# Reading the interface of a minibinder for UPF0235 protein A3A21_02210

The starting design is an 86-residue minibinder that rests its first two helices and their neighbouring loops against the bacterial UPF0235 protein A3A21_02210. All structures and binding changes described here are computed, and none has been checked by measurement.

Target sequence: MKIYVRAKPKSKKEYVKKLDEIHFEVAVREPPEDGKANQAVIKKLKEYFNLTFADISLVSGNTSKEKVFEINKDV

Starting binder sequence: SSRRMRLLARRLLKKMHQLKQQGFSKENIAQMLGEMIQEMAQGRVQPSEDEEEVSEQELYQTIRQNLGPALAQTLMRAFNYLKRLQ

Predicted starting complex, target first:
Amino acid sequence: MKIYVRAKPKSKKEYVKKLDEIHFEVAVREPPEDGKANQAVIKKLKEYFNLTFADISLVSGNTSKEKVFEINKDV
Amino acid sequence: SSRRMRLLARRLLKKMHQLKQQGFSKENIAQMLGEMIQEMAQGRVQPSEDEEEVSEQELYQTIRQNLGPALAQTLMRAFNYLKRLQ
Repeated sequence: MKIYVRAKPKSKKEYVKKLDEIHFEVAVREPPEDGKANQAVIKKLKEYFNLTFADISLVSGNTSKEKVFEINKDV
Repeated sequence: SSRRMRLLARRLLKKMHQLKQQGFSKENIAQMLGEMIQEMAQGRVQPSEDEEEVSEQELYQTIRQNLGPALAQTLMRAFNYLKRLQ
């Protein structure tokens, strides 16, 4: 399953906001540089969906605020 | 090592290559792989029966080539601890 995420780095408040079944807004305190925000967004999504690092991958948007993740949870 | 551990090693290598392709630093990759090993120890990550097995020596050499010897040794310590829990 693919989800579409708008990342908000350098946010004062961290959250995961569900916009619809496949669109999310994720705010993190970390800056966008050096992959810091990407790592933080992955951790927030892992917490939100109760995933492991094996279950989630960044498909596109490595340097963009508009990101695509693939979620493949074995259940 | 058991077949289960060799298939889990495959999952770690696949994740490492994915993270490299996504542009994460060596340090970030090592941290995330270490967390994945912890998740394996919790039983939250299962081996993939559809994948080719990876030996412990191949796991070490591949991580070493991609992340360097210090990070590889750290990750192999965690992986070997997981093996003892099995």

From binder helix 1, Lys15 hydrogen-bonds to the target backbone at Phe53 and Ile56, and Gln22 does so at target Leu58. The binder's loop residue Phe24 lies against a target helix at Asn38, Gln39 and Ile42. Binder helix 2 runs from target Gln39 across Phe53, and the following loop brings binder Arg44 and Val45 onto target Thr52.

## Helix 1 and the target strand

The first mutant carries Q22N, in binder helix 1. Predicted binding is enhanced, and the replacement is kept. Asparagine is one methylene shorter than glutamine, yet it preserves the packing on target Leu58 and the hydrogen bond to that residue's backbone. Nearby, binder Gln18 gains a hydrogen bond to target Ser57, binder Asn28 gains one to the backbone of target Asp34, and binder Phe24 trades target Gln39 for Leu58. The shorter amide may let its neighbours settle closer.

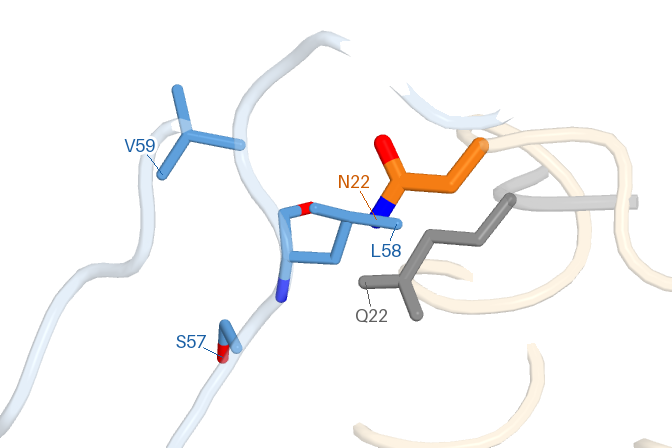
Q22N beside target Ser57, Leu58 and Val59, with the old side chain gray, the new one orange and target residues blue. These views use one predicted model apiece and draw its polar contacts as dashes; the description keeps to bonds found in a majority of the models.

## Around target Lys46 and Thr52

E39W, in binder helix 2, places the next mutant far below the best design so far in predicted binding. Binder Glu39 forms a salt bridge with target Lys46, lies against Thr52 and hydrogen-bonds to the Phe53 backbone. The tryptophan mutant cannot be positioned reliably, so its contacts are unknown, but a neutral ring could not supply the salt bridge.

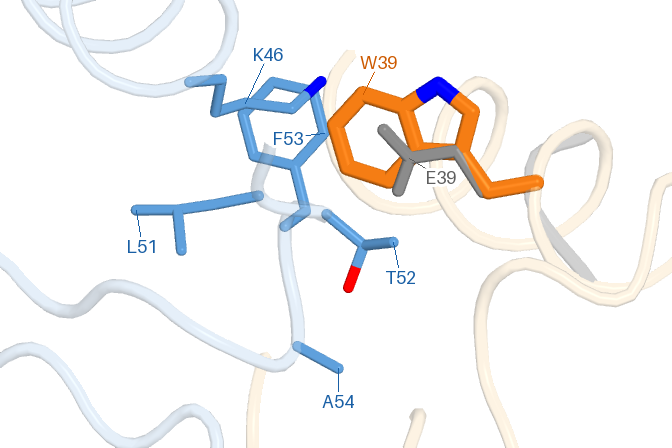
E39W overlaid on the earlier design's pose, with target Lys46, Thr52 and Phe53.

The sequence containing E39Q is predicted to bind far more loosely. Again the complex is too uncertain to inspect. Glutamine has nearly the shape of glutamate and can still accept hydrogen bonds, which suggests that the negative charge facing target Lys46 matters.

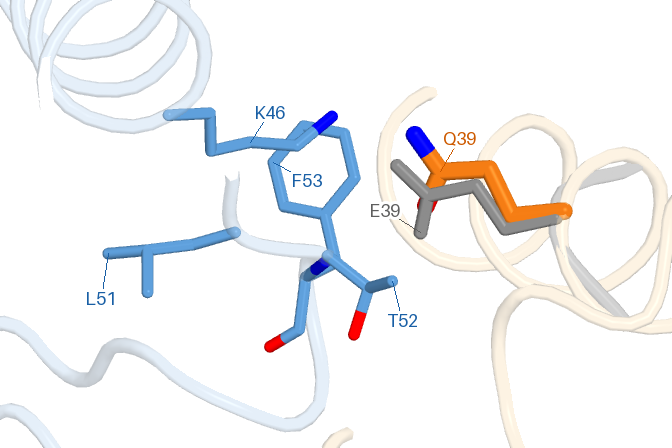
E39Q overlaid on the earlier pose, with target Lys46, Thr52 and Phe53.

The E39L replacement severely compromises predicted affinity. No dependable binding arrangement emerges. Leucine offers only hydrophobic packing, which apparently cannot stand in for a carboxylate, and the binder keeps Glu39.

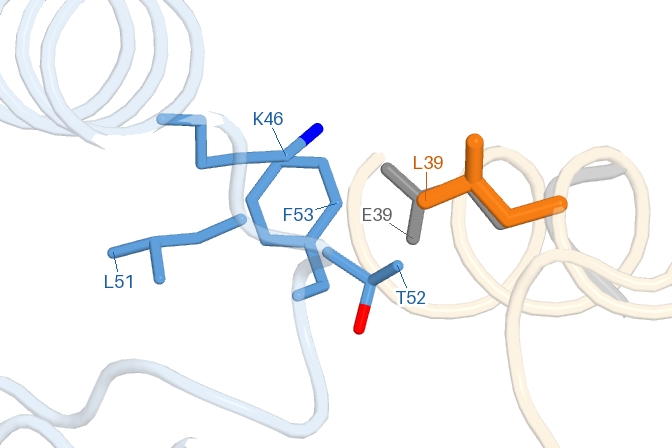
E39L overlaid on the earlier pose, near target Lys46, Thr52 and Phe53.

In the binder loop after helix 2, R44H sharply lowers computed binding. Arginine lies along target Thr52 and hydrogen-bonds to the Leu51 backbone. Histidine is shorter and mostly neutral, so it may fail to reach that backbone, though the mutant's placement is too doubtful to tell.

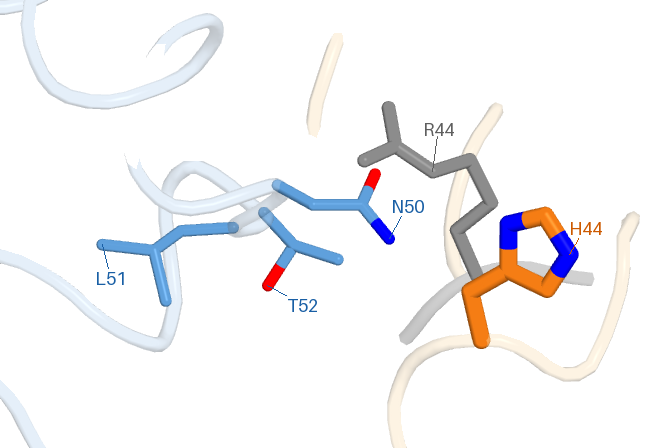
R44H with target Asn50, Leu51 and Thr52.

If the binder is given V45N, it is expected to bind much worse. Valine sits against target Thr52 and Ala54, both of which offer methyl groups. The mutant yields no trustworthy complex, but a polar amide would plausibly shed water here without finding a partner.

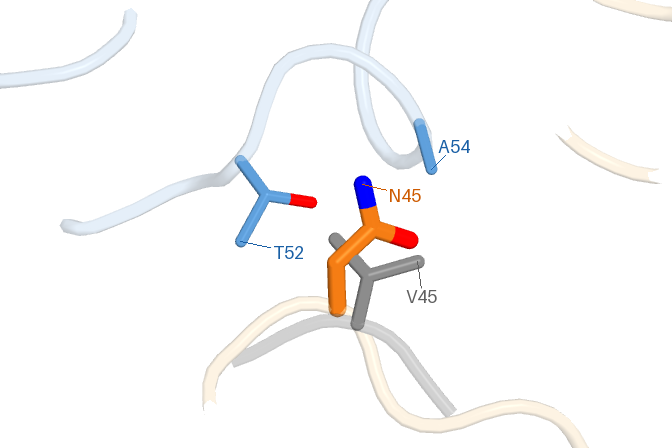
V45N with target Thr52 and Ala54.

## Either side of the loop between helices 1 and 2

Next comes N28L, near the start of binder helix 2. Predicted binding is greatly enhanced, and this replacement joins Q22N in the best design so far. Asparagine touches target Gln39 and hydrogen-bonds to the Asp34 backbone, whereas leucine settles against target Gly35 and Lys36. Glycine's exposed backbone and lysine's hydrocarbon stem probably suit a nonpolar neighbour. Binder Phe24 also exchanges target Leu58 for Gly35, and binder Asn22 now bonds to target Asn62 through its side chain instead of its backbone.

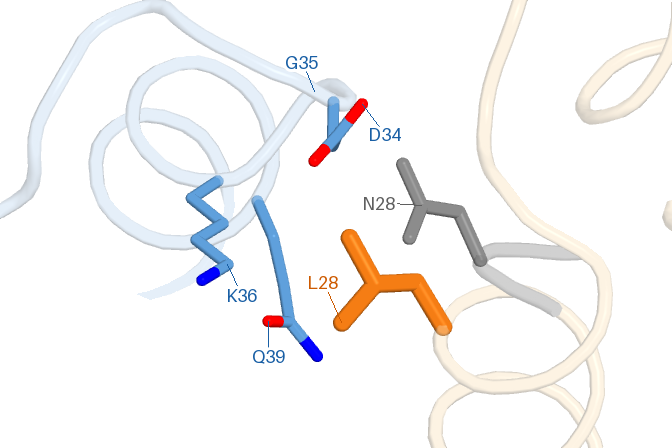
N28L with target Asp34, Gly35, Lys36 and Gln39.

The calculation for N22Q, which restores the starting glutamine, puts it far below the best design so far. Contact with target Leu58 survives, but the bond to target Asn62 reverts to the binder backbone, and binder Gln18 loses its hold on target Ser57. The shorter amide is thus favored with either asparagine or leucine at binder position 28.

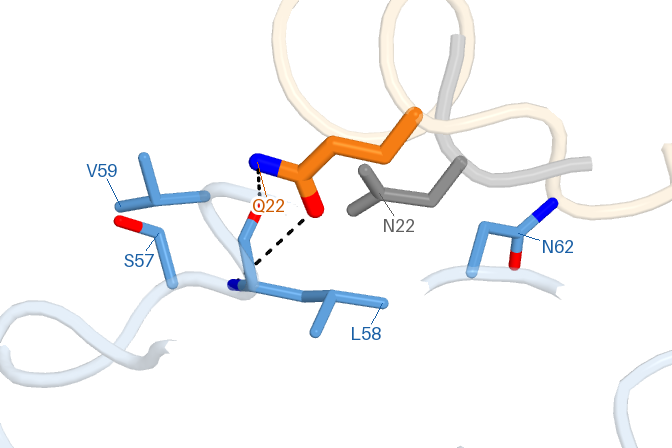
N22Q with target Ser57, Leu58, Val59 and Asn62.

## Back to target Thr52

The sequence containing E39D binds much more loosely in the model. Aspartate keeps the charge and still touches target Thr52, but loses the salt bridge to Lys46 and the bond to the Phe53 backbone. Taken with the other replacements here, this suggests that the position needs charge and reach together.

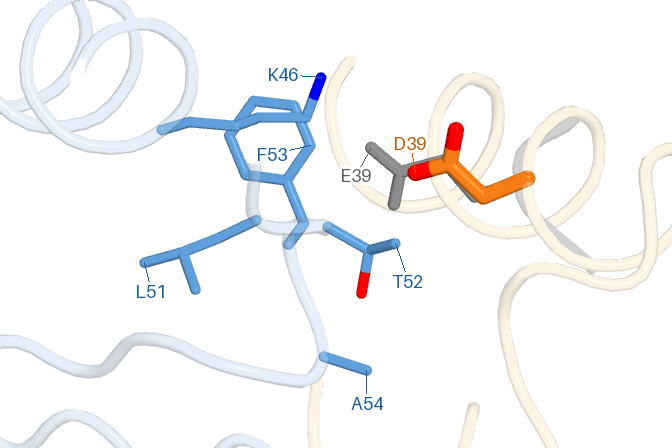
E39D with target Lys46, Thr52 and Phe53.

The V45L replacement heavily compromises computed affinity. Leucine meets target Thr52 and Ala54 just as valine does, while the distant bond from binder Asn22 to target Asn62 disappears. The local contacts do not explain so large a drop, although valine's compact shape may matter.

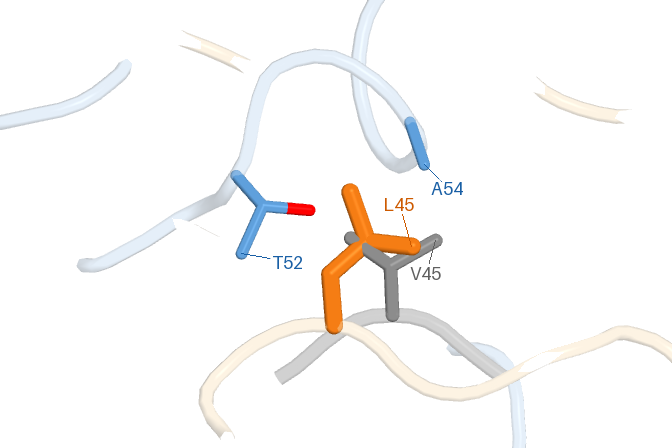
V45L with target Thr52 and Ala54.

## The binder's loops

In the loop after binder helix 1, F24Y greatly lowers predicted binding. Phenylalanine contacts target Gly35, Asn38, Gln39 and Ile42, and tyrosine retains only Asn38. Hydrogen bonds from helix 1 to target Ser57 and Asn62 also go. The added hydroxyl probably cannot be accommodated without displacing the ring.

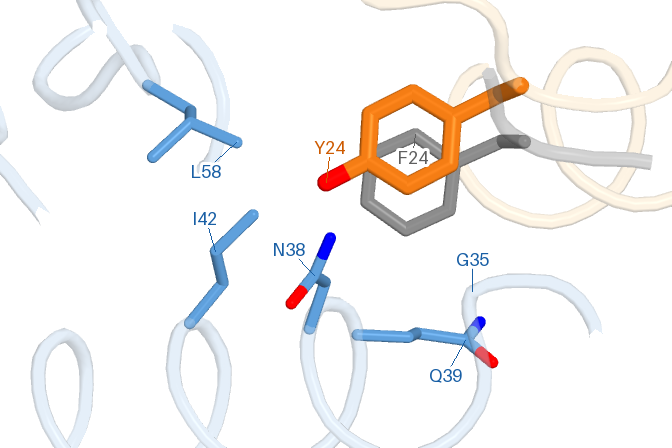
F24Y with target Gly35, Asn38, Gln39, Ile42 and Leu58.

Given R44K, the binder is expected to bind worse. Lysine preserves the positive charge and the contact with target Thr52, but lacks arginine's hydrogen bonds to target Asn50 and the Leu51 backbone. A salt bridge from binder Arg11 to target Asp74 is lost too. Arginine's branched guanidinium group seems to offer more than charge.

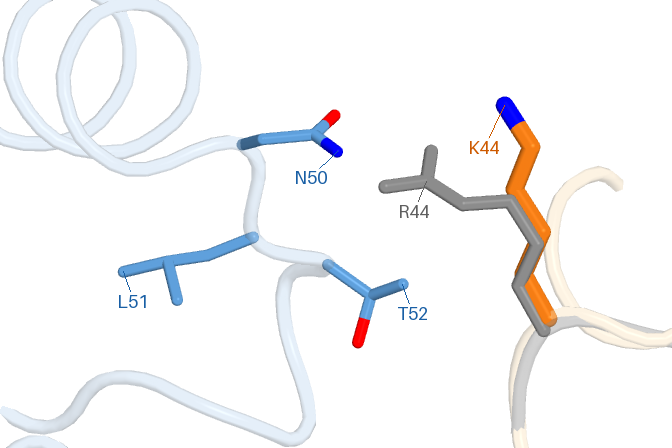
R44K with target Asn50, Leu51 and Thr52.

The next mutant carries R44Y. Predicted binding is greatly diminished. Tyrosine only grazes target Thr52 and forms no hydrogen bond to Asn50 or Leu51. A rigid ring appears to follow this target loop less well than a long, flexible side chain.

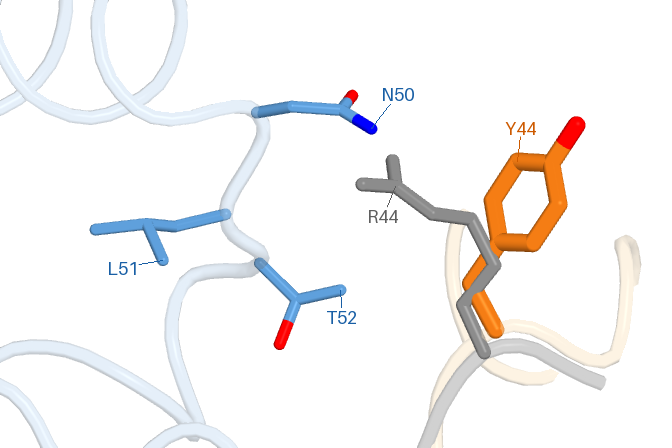
R44Y beside target Asn50, Leu51 and Thr52.

## Helix 2 along the target helix

Modelling places L28E far below the best design so far. Glutamate leaves target Gly35 and Lys36 to touch and hydrogen-bond to Gln39, and binder Phe24 loses target Gly35 as well. As with asparagine here, a polar contact seems a poor exchange for leucine's packing.

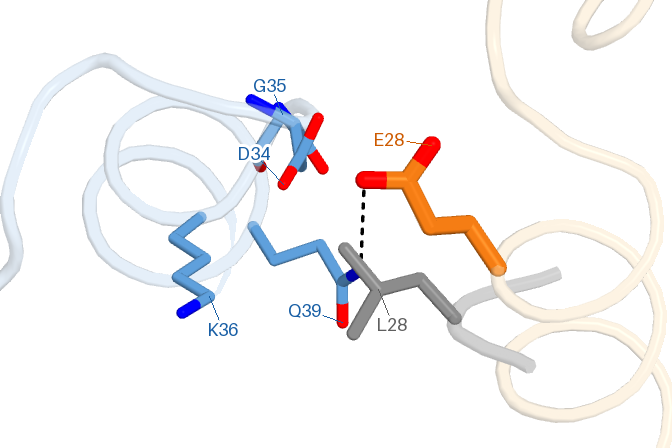
L28E with target Asp34, Gly35, Lys36 and Gln39.

The sequence containing E35Y is predicted to bind far less tightly. Either side chain rests on target Phe53, but only glutamate forms a salt bridge with target Lys46. In the mutant, binder Arg44 lies close to that lysine, and binder Met36 loses target Phe53. Removing the acid may leave neighbouring positive charges unbalanced.

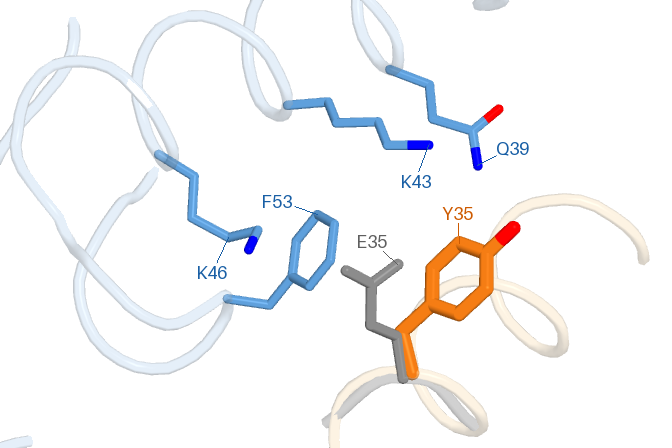
E35Y with target Gln39, Lys43, Lys46 and Phe53.

## Around target Phe53 and Gln39

The L19W replacement, in binder helix 1, boosts predicted affinity and is carried forward. Leucine makes no consistent contact with the target, while the larger tryptophan reaches target Phe53, plausibly covering more of its hydrophobic ring. Binder Lys15 gains a hydrogen bond to target Ser57, although binder Gln18 stops packing there, and binder Asn22 gains packing against target Asn62.

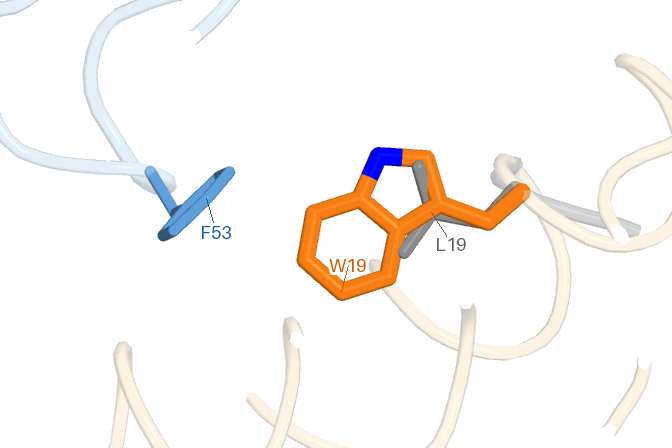
L19W with target Phe53.

Back in the binder's loop, F24S steeply lowers computed binding. Serine merely brushes target Asp34 and Gly35, giving up the ring's contacts with the target helix, and binder Asn22 loses target Leu58. A new backbone hydrogen bond between binder Ser25 and target Asp34 apparently cannot compensate.

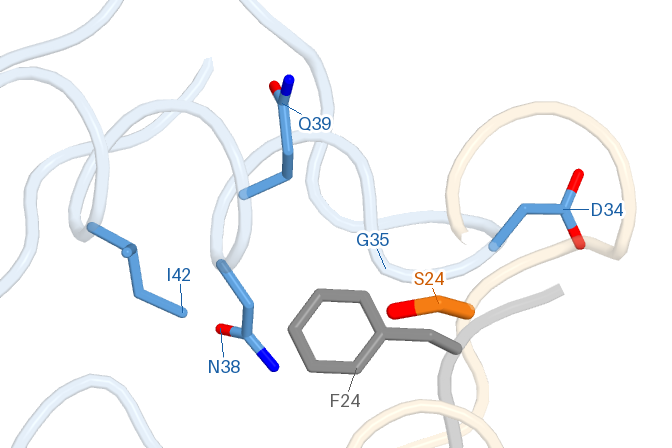
F24S with target Asp34, Gly35, Asn38, Gln39 and Ile42.

If the binder is given Q31D, in helix 2, it is expected to bind about as well as before, and the replacement is not kept. Aspartate preserves the hydrogen bond to target Gln39 and adds a salt bridge to target Lys43. The cost of pulling water from the charges may cancel their attraction.

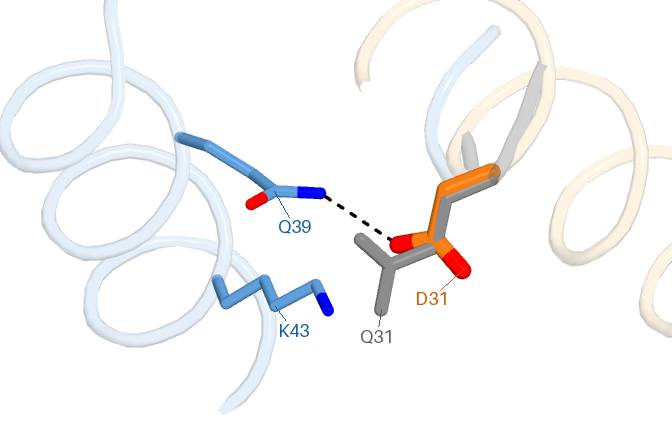
Q31D with target Gln39 and Lys43.

## The whole interface

The best design overall combines L19W, Q22N and N28L, and is predicted to bind far better than the start.

Final binder sequence: SSRRMRLLARRLLKKMHQWKQNGFSKELIAQMLGEMIQEMAQGRVQPSEDEEEVSEQELYQTIRQNLGPALAQTLMRAFNYLKRLQ

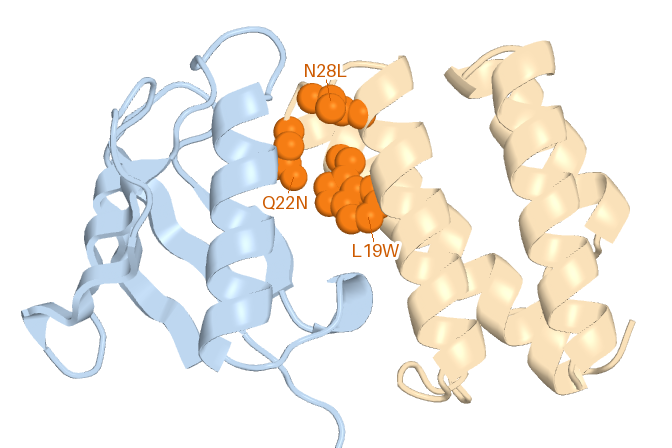
The final complex, with the target pale blue, the binder pale orange and the side chains changed by L19W, Q22N and N28L as orange spheres.

The predictions favor closely fitted nonpolar side chains on the binder: Trp19 against target Phe53, Phe24 against the target helix at Asn38, Gln39 and Ile42, Leu28 over target Gly35 and Lys36, and Val45 on target Thr52 and Ala54. Binder Met32 and Met36 also cover target Phe53, though neither is varied.

Among polar binder residues, they favor the short amide of Asn22 beside target Leu58 and Asn62, Glu35 near target Lys43 and Lys46, the full reach of Glu39 toward target Lys46, and Arg44 along the target loop from Asn50 to Thr52. Binder position 31 accepts glutamine or aspartate.

They weigh against polar groups at binder positions 24, 28 and 45, and against losing the acid at 35 or 39. Even conservative replacements deserve caution, since F24Y, E39D, R44K and V45L each reduce predicted binding.